The target was an HTH cro/C1-type domain-containing protein: MMKSHPHPGELLREDVLLPLGIEVTDAAQRLGMSRTALSRVINGHAGISPDLAIRLERAGVSTARFWMALQTNYELSRAEQRGQPAVQRLQAA

The starting nanobody, numbered sequentially along its chain, was: EVQLVESGGGLVQAGGSLRLSCAASGFTIGLAIIYWYRQAPGKQRVVVASIKRDGSTEYSNSVKGRFTISRDNAKNTVYLQMNSLKPEDTAVYYCARYTFSGGEITQHWGQGTQVTVSS

Co-folded model of the target and the binder:
Amino acid sequence: MMKSHPHPGELLREDVLLPLGIEVTDAAQRLGMSRTALSRVINGHAGISPDLAIRLERAGVSTARFWMALQTNYELSRAEQRGQPAVQRLQAA
Amino acid sequence: EVQLVESGGGLVQAGGSLRLSCAASGFTIGLAIIYWYRQAPGKQRVVVASIKRDGSTEYSNSVKGRFTISRDNAKNTVYLQMNSLKPEDTAVYYCARYTFSGGEITQHWGQGTQVTVSS
Repeated sequence: MMKSHPHPGELLREDVLLPLGIEVTDAAQRLGMSRTALSRVINGHAGISPDLAIRLERAGVSTARFWMALQTNYELSRAEQRGQPAVQRLQAA
Repeated sequence: EVQLVESGGGLVQAGGSLRLSCAASGFTIGLAIIYWYRQAPGKQRVVVASIKRDGSTEYSNSVKGRFTISRDNAKNTVYLQMNSLKPEDTAVYYCARYTFSGGEITQHWGQGTQVTVSS
């Protein structure tokens, strides 16, 4: 199922790691995380944490704010697709 | 320089079909993940389809089963075949990609092509 915004891990895999020719095991080592943890992120099974976002910035891959914004947009789009109950305004129109 | 040019939009009656094209220059389209976005009046721009380097595709729930994204590497072009169109599909459609260079990730868009579905 496609979301209204791309999964940040897919962007990391497809537009950063693959073009650089960096294998998952090597990338995980450089980012200070297990191969399994990074694999879950780039395969869309885990989100980009603030820790990972900071490590990506320090590794020279954009900014932590960029990664957190992508993650936020992705999570909001998924929540919109799930639907929401009727919500009453907290202030008068 | 990375450029994307959308075309193929137009006015179509509900139930009809259109094929959009995204012609790429400045890069090899088969080496990028390409996204189709749409933006309805007054709404956020949202992804409706994508195609990865390996040719795998994903679709939003709102278009799944009706839209098909495809790629012709020889023409350096990505397509969006839109079938069973509904008035809710009315939007400007954009193709996009990300690039990573000089430590920065940049999103590149085309100028968009208008699709209008009348009831």

All structures here were modeled, and every effect on binding is a prediction drawn from them, not a measurement.

The first candidate, with aspartate in place of the binder's Glu58 and tryptophan in place of its Tyr98, was predicted to be affinity-enhancing. In CDR3, the larger ring kept tyrosine's contacts with target Leu11 and Asp15 and also reached Phe66. In CDR2, the shorter acid gave up contact with target Met2 but no longer held a negative charge near target Glu10. Better packing or less repulsion could explain the gain, and both edits were carried forward.

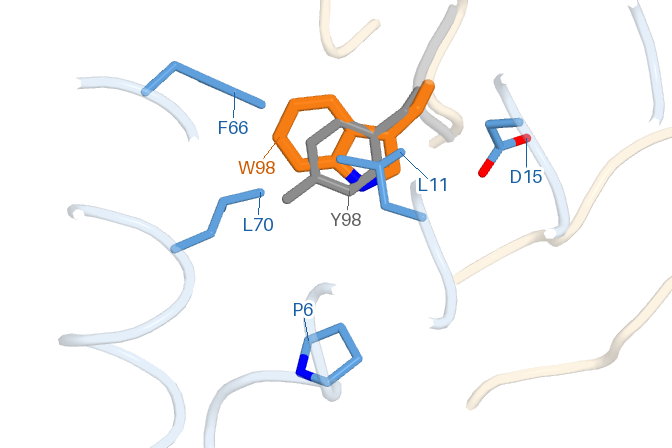
Tryptophan (orange) in place of binder Tyr98 (gray), with target residues including Leu11, Asp15 and Phe66 in blue. In every panel, a dashed line is a polar contact in that particular model; the description keeps to bonds found in a majority of the models.

With arginine in place of binder Tyr35 and tyrosine in place of Ile105, the modeled complex was far less stable than that of the best design so far. Tyr35, in CDR1, had touched target Pro6 and hydrogen-bonded to Glu10, while Ile105, in CDR3, had nestled against target Leu11, Ser62, Phe66 and Trp67. The candidate could not be placed reliably, perhaps because a charge or a bulky polar ring suited these largely nonpolar surfaces poorly.

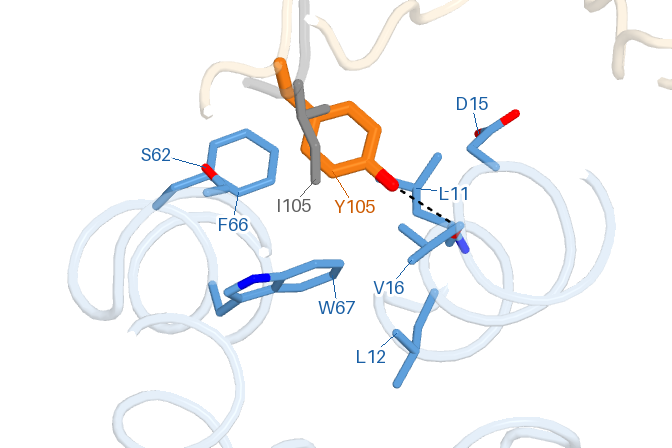
Tyrosine in place of binder Ile105, near target Leu11, Phe66 and Trp67.

Incorporating phenylalanine in place of binder Ile105 was expected to reduce affinity. The ring kept isoleucine's partners and added target Val16, but binder Arg53 and Trp98 lost their hold on target Asp15, and binder Phe100 left target Leu20. The extra bulk seemed to come at its neighbors' expense.

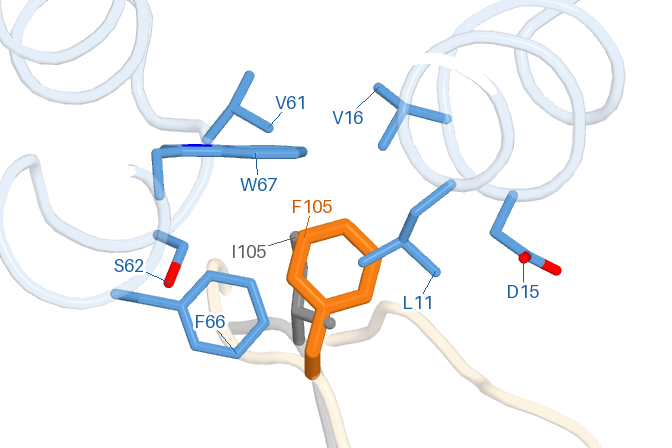
Phenylalanine in place of binder Ile105, near target Leu11, Val16 and Phe66.

Predicted affinity for the candidate with proline in place of binder Arg53 went down. This CDR2 arginine had formed salt bridges with target Glu14 and Asp15 and a hydrogen bond to the Glu14 backbone, whereas proline merely rested against Glu14. The binder also shifted, losing hydrogen bonds to target Glu10 and Ser4, so proline's rigidity may have mattered alongside the missing charge.

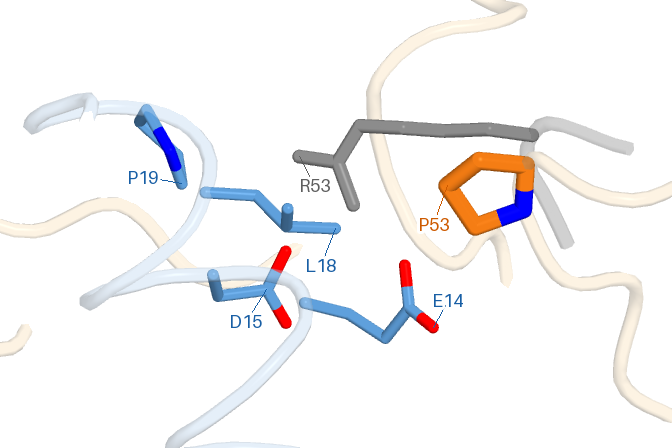
Proline in place of binder Arg53, beside target Glu14 and Asp15.

With valine in place of binder Phe100, computed affinity moved sharply downward. The CDR3 phenylalanine had covered target Val16, Leu20 and Val61, and without it no dependable binding arrangement emerged. Valine is also hydrophobic, but was probably too short to span that patch.

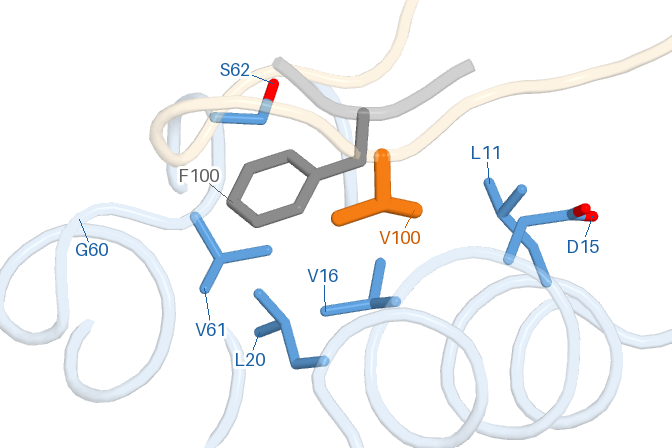
Valine in place of binder Phe100, overlaid on the earlier design's pose near target Val16, Leu20 and Val61.

The candidate with histidine in place of binder Tyr35 and alanine in place of Arg53 was predicted to be strongly affinity-lowering. Alanine could not reproduce the salt bridges to target Glu14 and Asp15, and histidine may have fallen short of target Glu10. The modeled complex was too uncertain to show which mattered more.

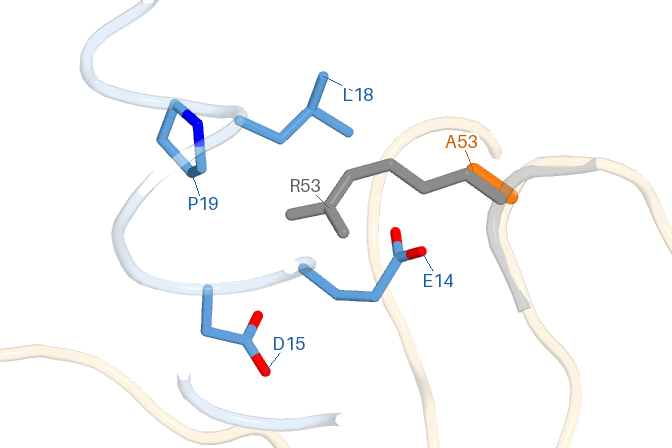
Alanine in place of binder Arg53, overlaid on the earlier design's pose beside target Glu14 and Asp15.

With isoleucine in place of binder Glu104, the complex was predicted to be about equally stable. Neither side chain made a lasting contact with the target from this CDR3 position, which likely explains why losing a charge mattered so little. The edit was not kept.

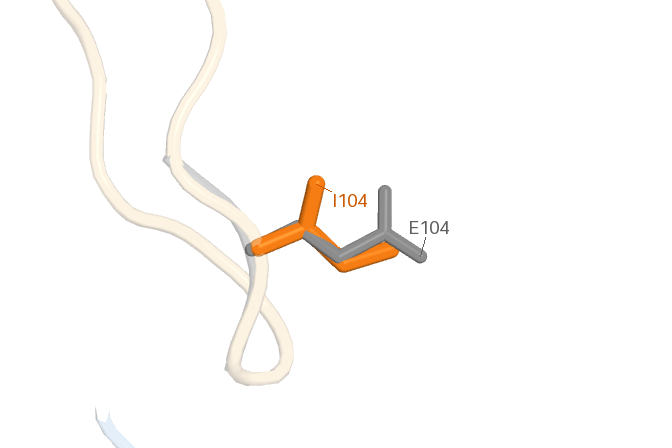
Isoleucine in place of binder Glu104, with no target residue close enough to draw.

Incorporating asparagine in place of binder Gly103 was expected to reduce affinity greatly. This CDR3 glycine had made a backbone-to-backbone hydrogen bond with target Ser62, and the candidate found no convincing seat on the target. Glycine permits close approaches and unusual backbone angles, either of which the loop may have needed.

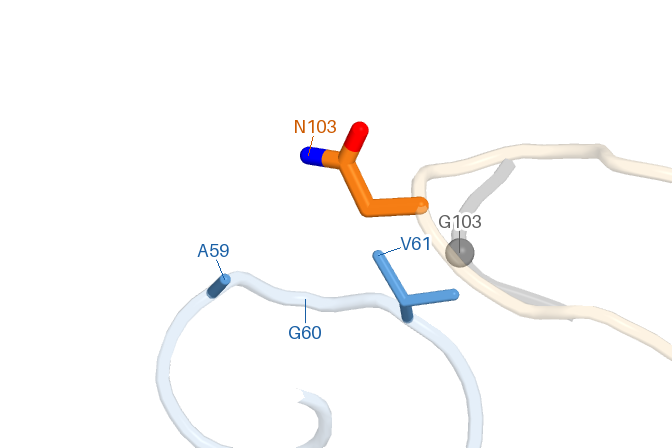
Asparagine in place of binder Gly103, near target Ala59, Gly60 and Val61.

Predicted affinity with leucine in place of both binder Tyr35 and Ile105 went down steeply, and no trustworthy complex was obtained. At position 35, leucine lacked the hydroxyl that had bonded to target Glu10. At 105, it offered a differently branched shape to the surface around target Leu11 and Trp67. Either edit could have been responsible.

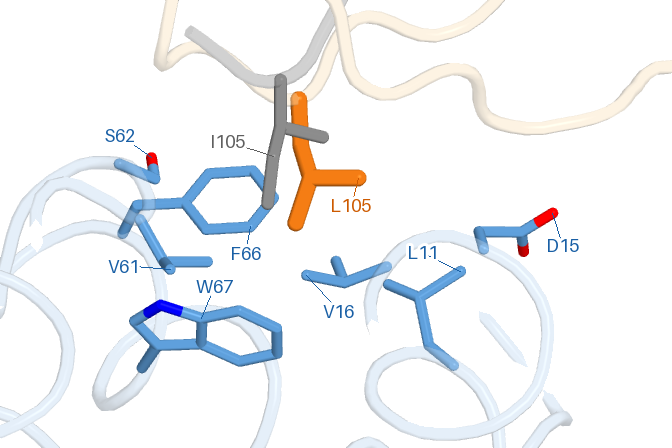
Leucine in place of binder Ile105, near target Leu11, Phe66 and Trp67.

With tyrosine in place of binder Ile33, modeled affinity moved upward. The CDR1 isoleucine had touched target Glu10 and Glu14, while tyrosine touched only Glu14. Elsewhere, binder Lys52 reached target Glu14, the backbone of binder Arg53 bonded to that same residue, and binder Trp98 met target Leu70. However, Arg53's salt bridges and binder Tyr35's hydrogen bond disappeared, so the contacts gave no simple explanation. This became the best design so far.

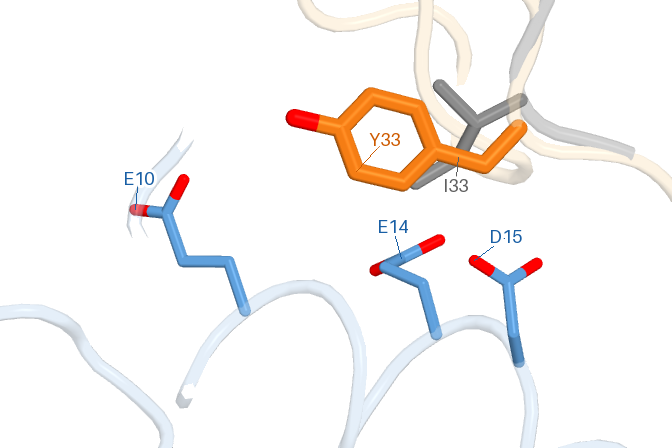
Tyrosine in place of binder Ile33, beside target Glu10, Glu14 and Asp15.

The candidate with valine in place of binder Ile29 and leucine in place of the new Tyr33 was predicted to enhance affinity. Position 29, also in CDR1, had no steady partner before or after, while leucine lay against both target Glu10 and Glu14. Binder Tyr35 regained its bond to target Glu10, and binder Tyr59 and Asn61 engaged target Met2 and Met1, respectively. Leucine may have fitted more neatly, but the edits were not tested separately. Both were carried forward.

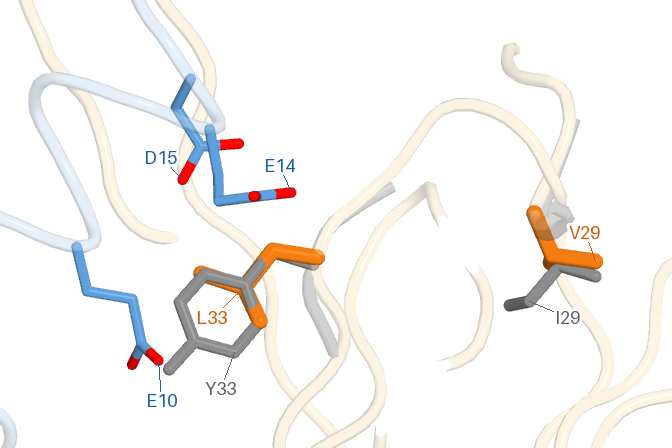
Leucine in place of binder Tyr33 and valine in place of Ile29, with target Glu10, Glu14 and Asp15.

With glycine in place of binder Ser50 and proline in place of Ile105, the computed complex was far less stable, and its geometry was unresolved. Ser50, in CDR2, had touched target Met2, and glycine removed that side chain. Proline may have bent CDR3 away from the hydrophobic surface around target Phe66 and Trp67.

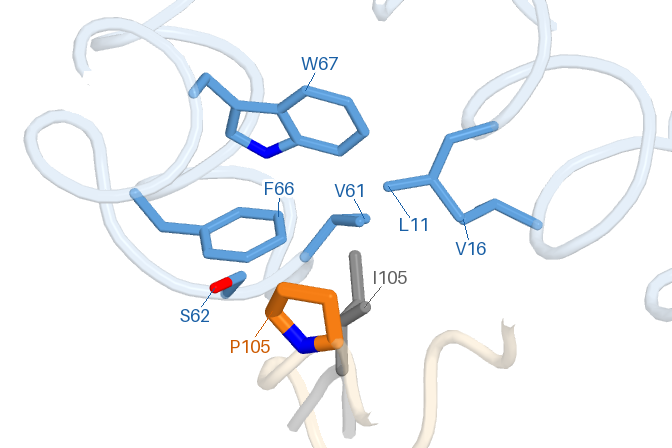
Proline in place of binder Ile105, overlaid on the earlier design's pose near target Leu11, Phe66 and Trp67.

Incorporating serine in place of binder Asp58 and phenylalanine in place of Ile105 was predicted to reduce affinity. Serine lost the contact with target Met2 that aspartate had by then acquired. Phenylalanine added target Val16 and Val61, but binder Trp98 lost target Asp15 and Leu70, and binder Phe100 lost target Leu20. This echoed the earlier phenylalanine edit and again suggested crowding.

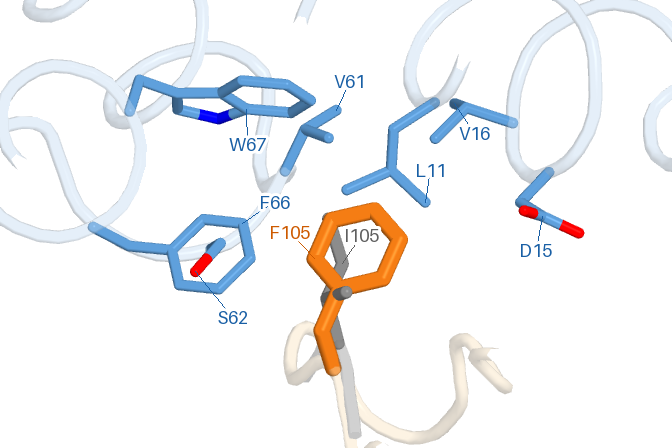
Phenylalanine in place of binder Ile105, near target Val16, Val61 and Trp67.

Predicted affinity with arginine in place of binder Leu33 and tyrosine in place of Arg53 went far down. The new arginine formed a salt bridge with target Glu10, but binder Tyr35 and Lys52 lost contacts with that acid, possibly through competition. Tyrosine stayed against target Leu18, though position 53 lost its backbone hydrogen bond to target Glu14. The added salt bridge apparently could not offset the combined disruption.

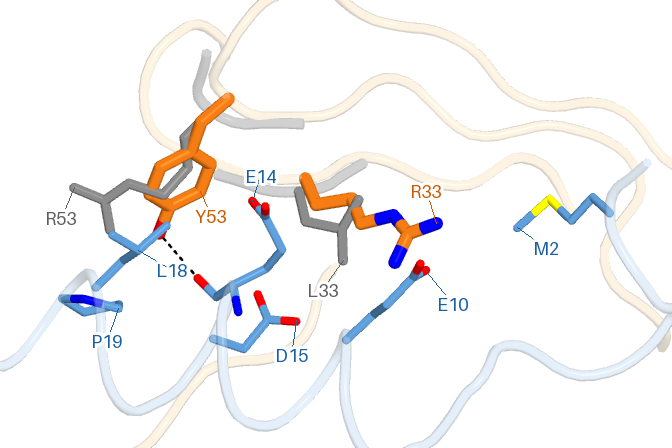
Arginine in place of binder Leu33 and tyrosine in place of Arg53, near target Glu10, Glu14 and Leu18.

With isoleucine in place of binder Tyr35 and threonine in place of Ser50, expected affinity moved downward. Isoleucine still touched target Pro6 but could not hydrogen-bond to Glu10, and threonine met target Pro6 instead of Met2. Binder Val46 also left target Ser4, and binder Tyr59 lost its backbone bond to target Met2, suggesting a looser fit along the target's N-terminus.

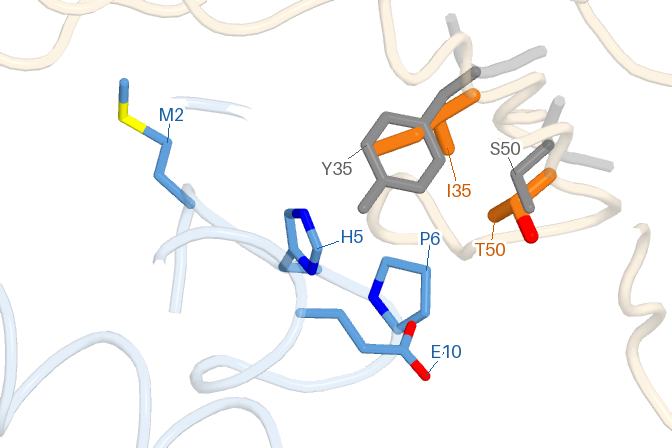
Isoleucine in place of binder Tyr35 and threonine in place of Ser50, near target Met2, Pro6 and Glu10.

The candidate with threonine in place of binder Phe100 and histidine in place of Gly103 was predicted to be strongly affinity-lowering, with no well-defined position on the target. It removed the ring that covered target Val16, Leu20 and Val61 and added bulk where the backbone met target Ser62. Both positions had been sensitive to single edits, so both may have contributed.

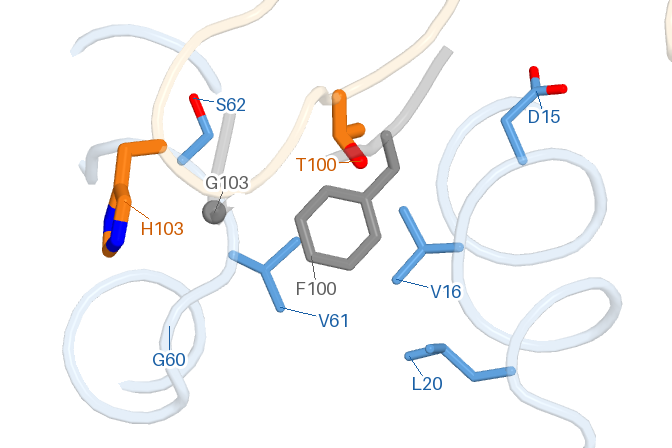
Threonine in place of binder Phe100 and histidine in place of Gly103, overlaid on the earlier design's pose near target Val16, Leu20 and Ser62.

The best design overall carried Val29, Leu33, Asp58 and Trp98, and was predicted to bind far better than the starting nanobody, with a confidently modeled interface: EVQLVESGGGLVQAGGSLRLSCAASGFTVGLALIYWYRQAPGKQRVVVASIKRDGSTDYSNSVKGRFTISRDNAKNTVYLQMNSLKPEDTAVYYCARWTFSGGEITQHWGQGTQVTVSS

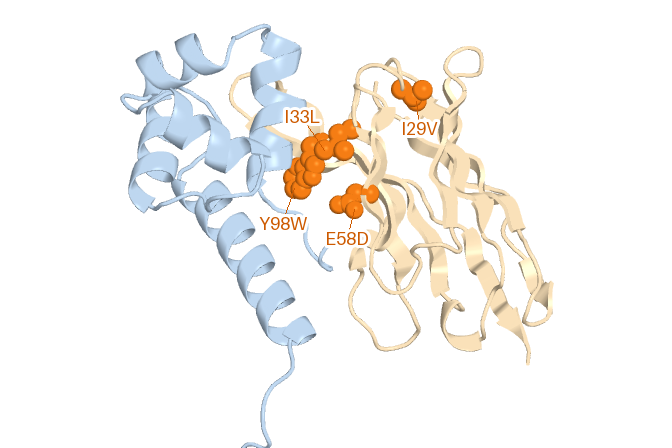
The whole final complex, with the target in pale blue, the binder in pale orange and side chains that differ from the start as orange spheres.

Against this target, the predictions favored a CDR3 with carefully sized hydrophobic side chains: tryptophan at 98 against target Leu11, Phe66 and Leu70, phenylalanine at 100 over target Val16, Leu20 and Val61, and isoleucine at 105 beside target Trp67. Glycine at 103 supplied a backbone bond to target Ser62.

Facing the target's acidic Glu10 and Glu14, the favored binder combined leucine at 33, a hydrogen-bonding tyrosine at 35 and basic residues at 52 and 53. Binder Val47 and Tyr59 held the target's N-terminal stretch through backbone hydrogen bonds, with small side chains at 50 and 58 beside target Met2.

The predictions argued against shrinking binder position 100, adding a side chain at 103, or putting an aromatic ring at 105 or proline at 53. Every candidate that replaced binder Tyr35 also fared worse, though each carried a second edit. An extra contact was worth judging by what happened to the contacts around it.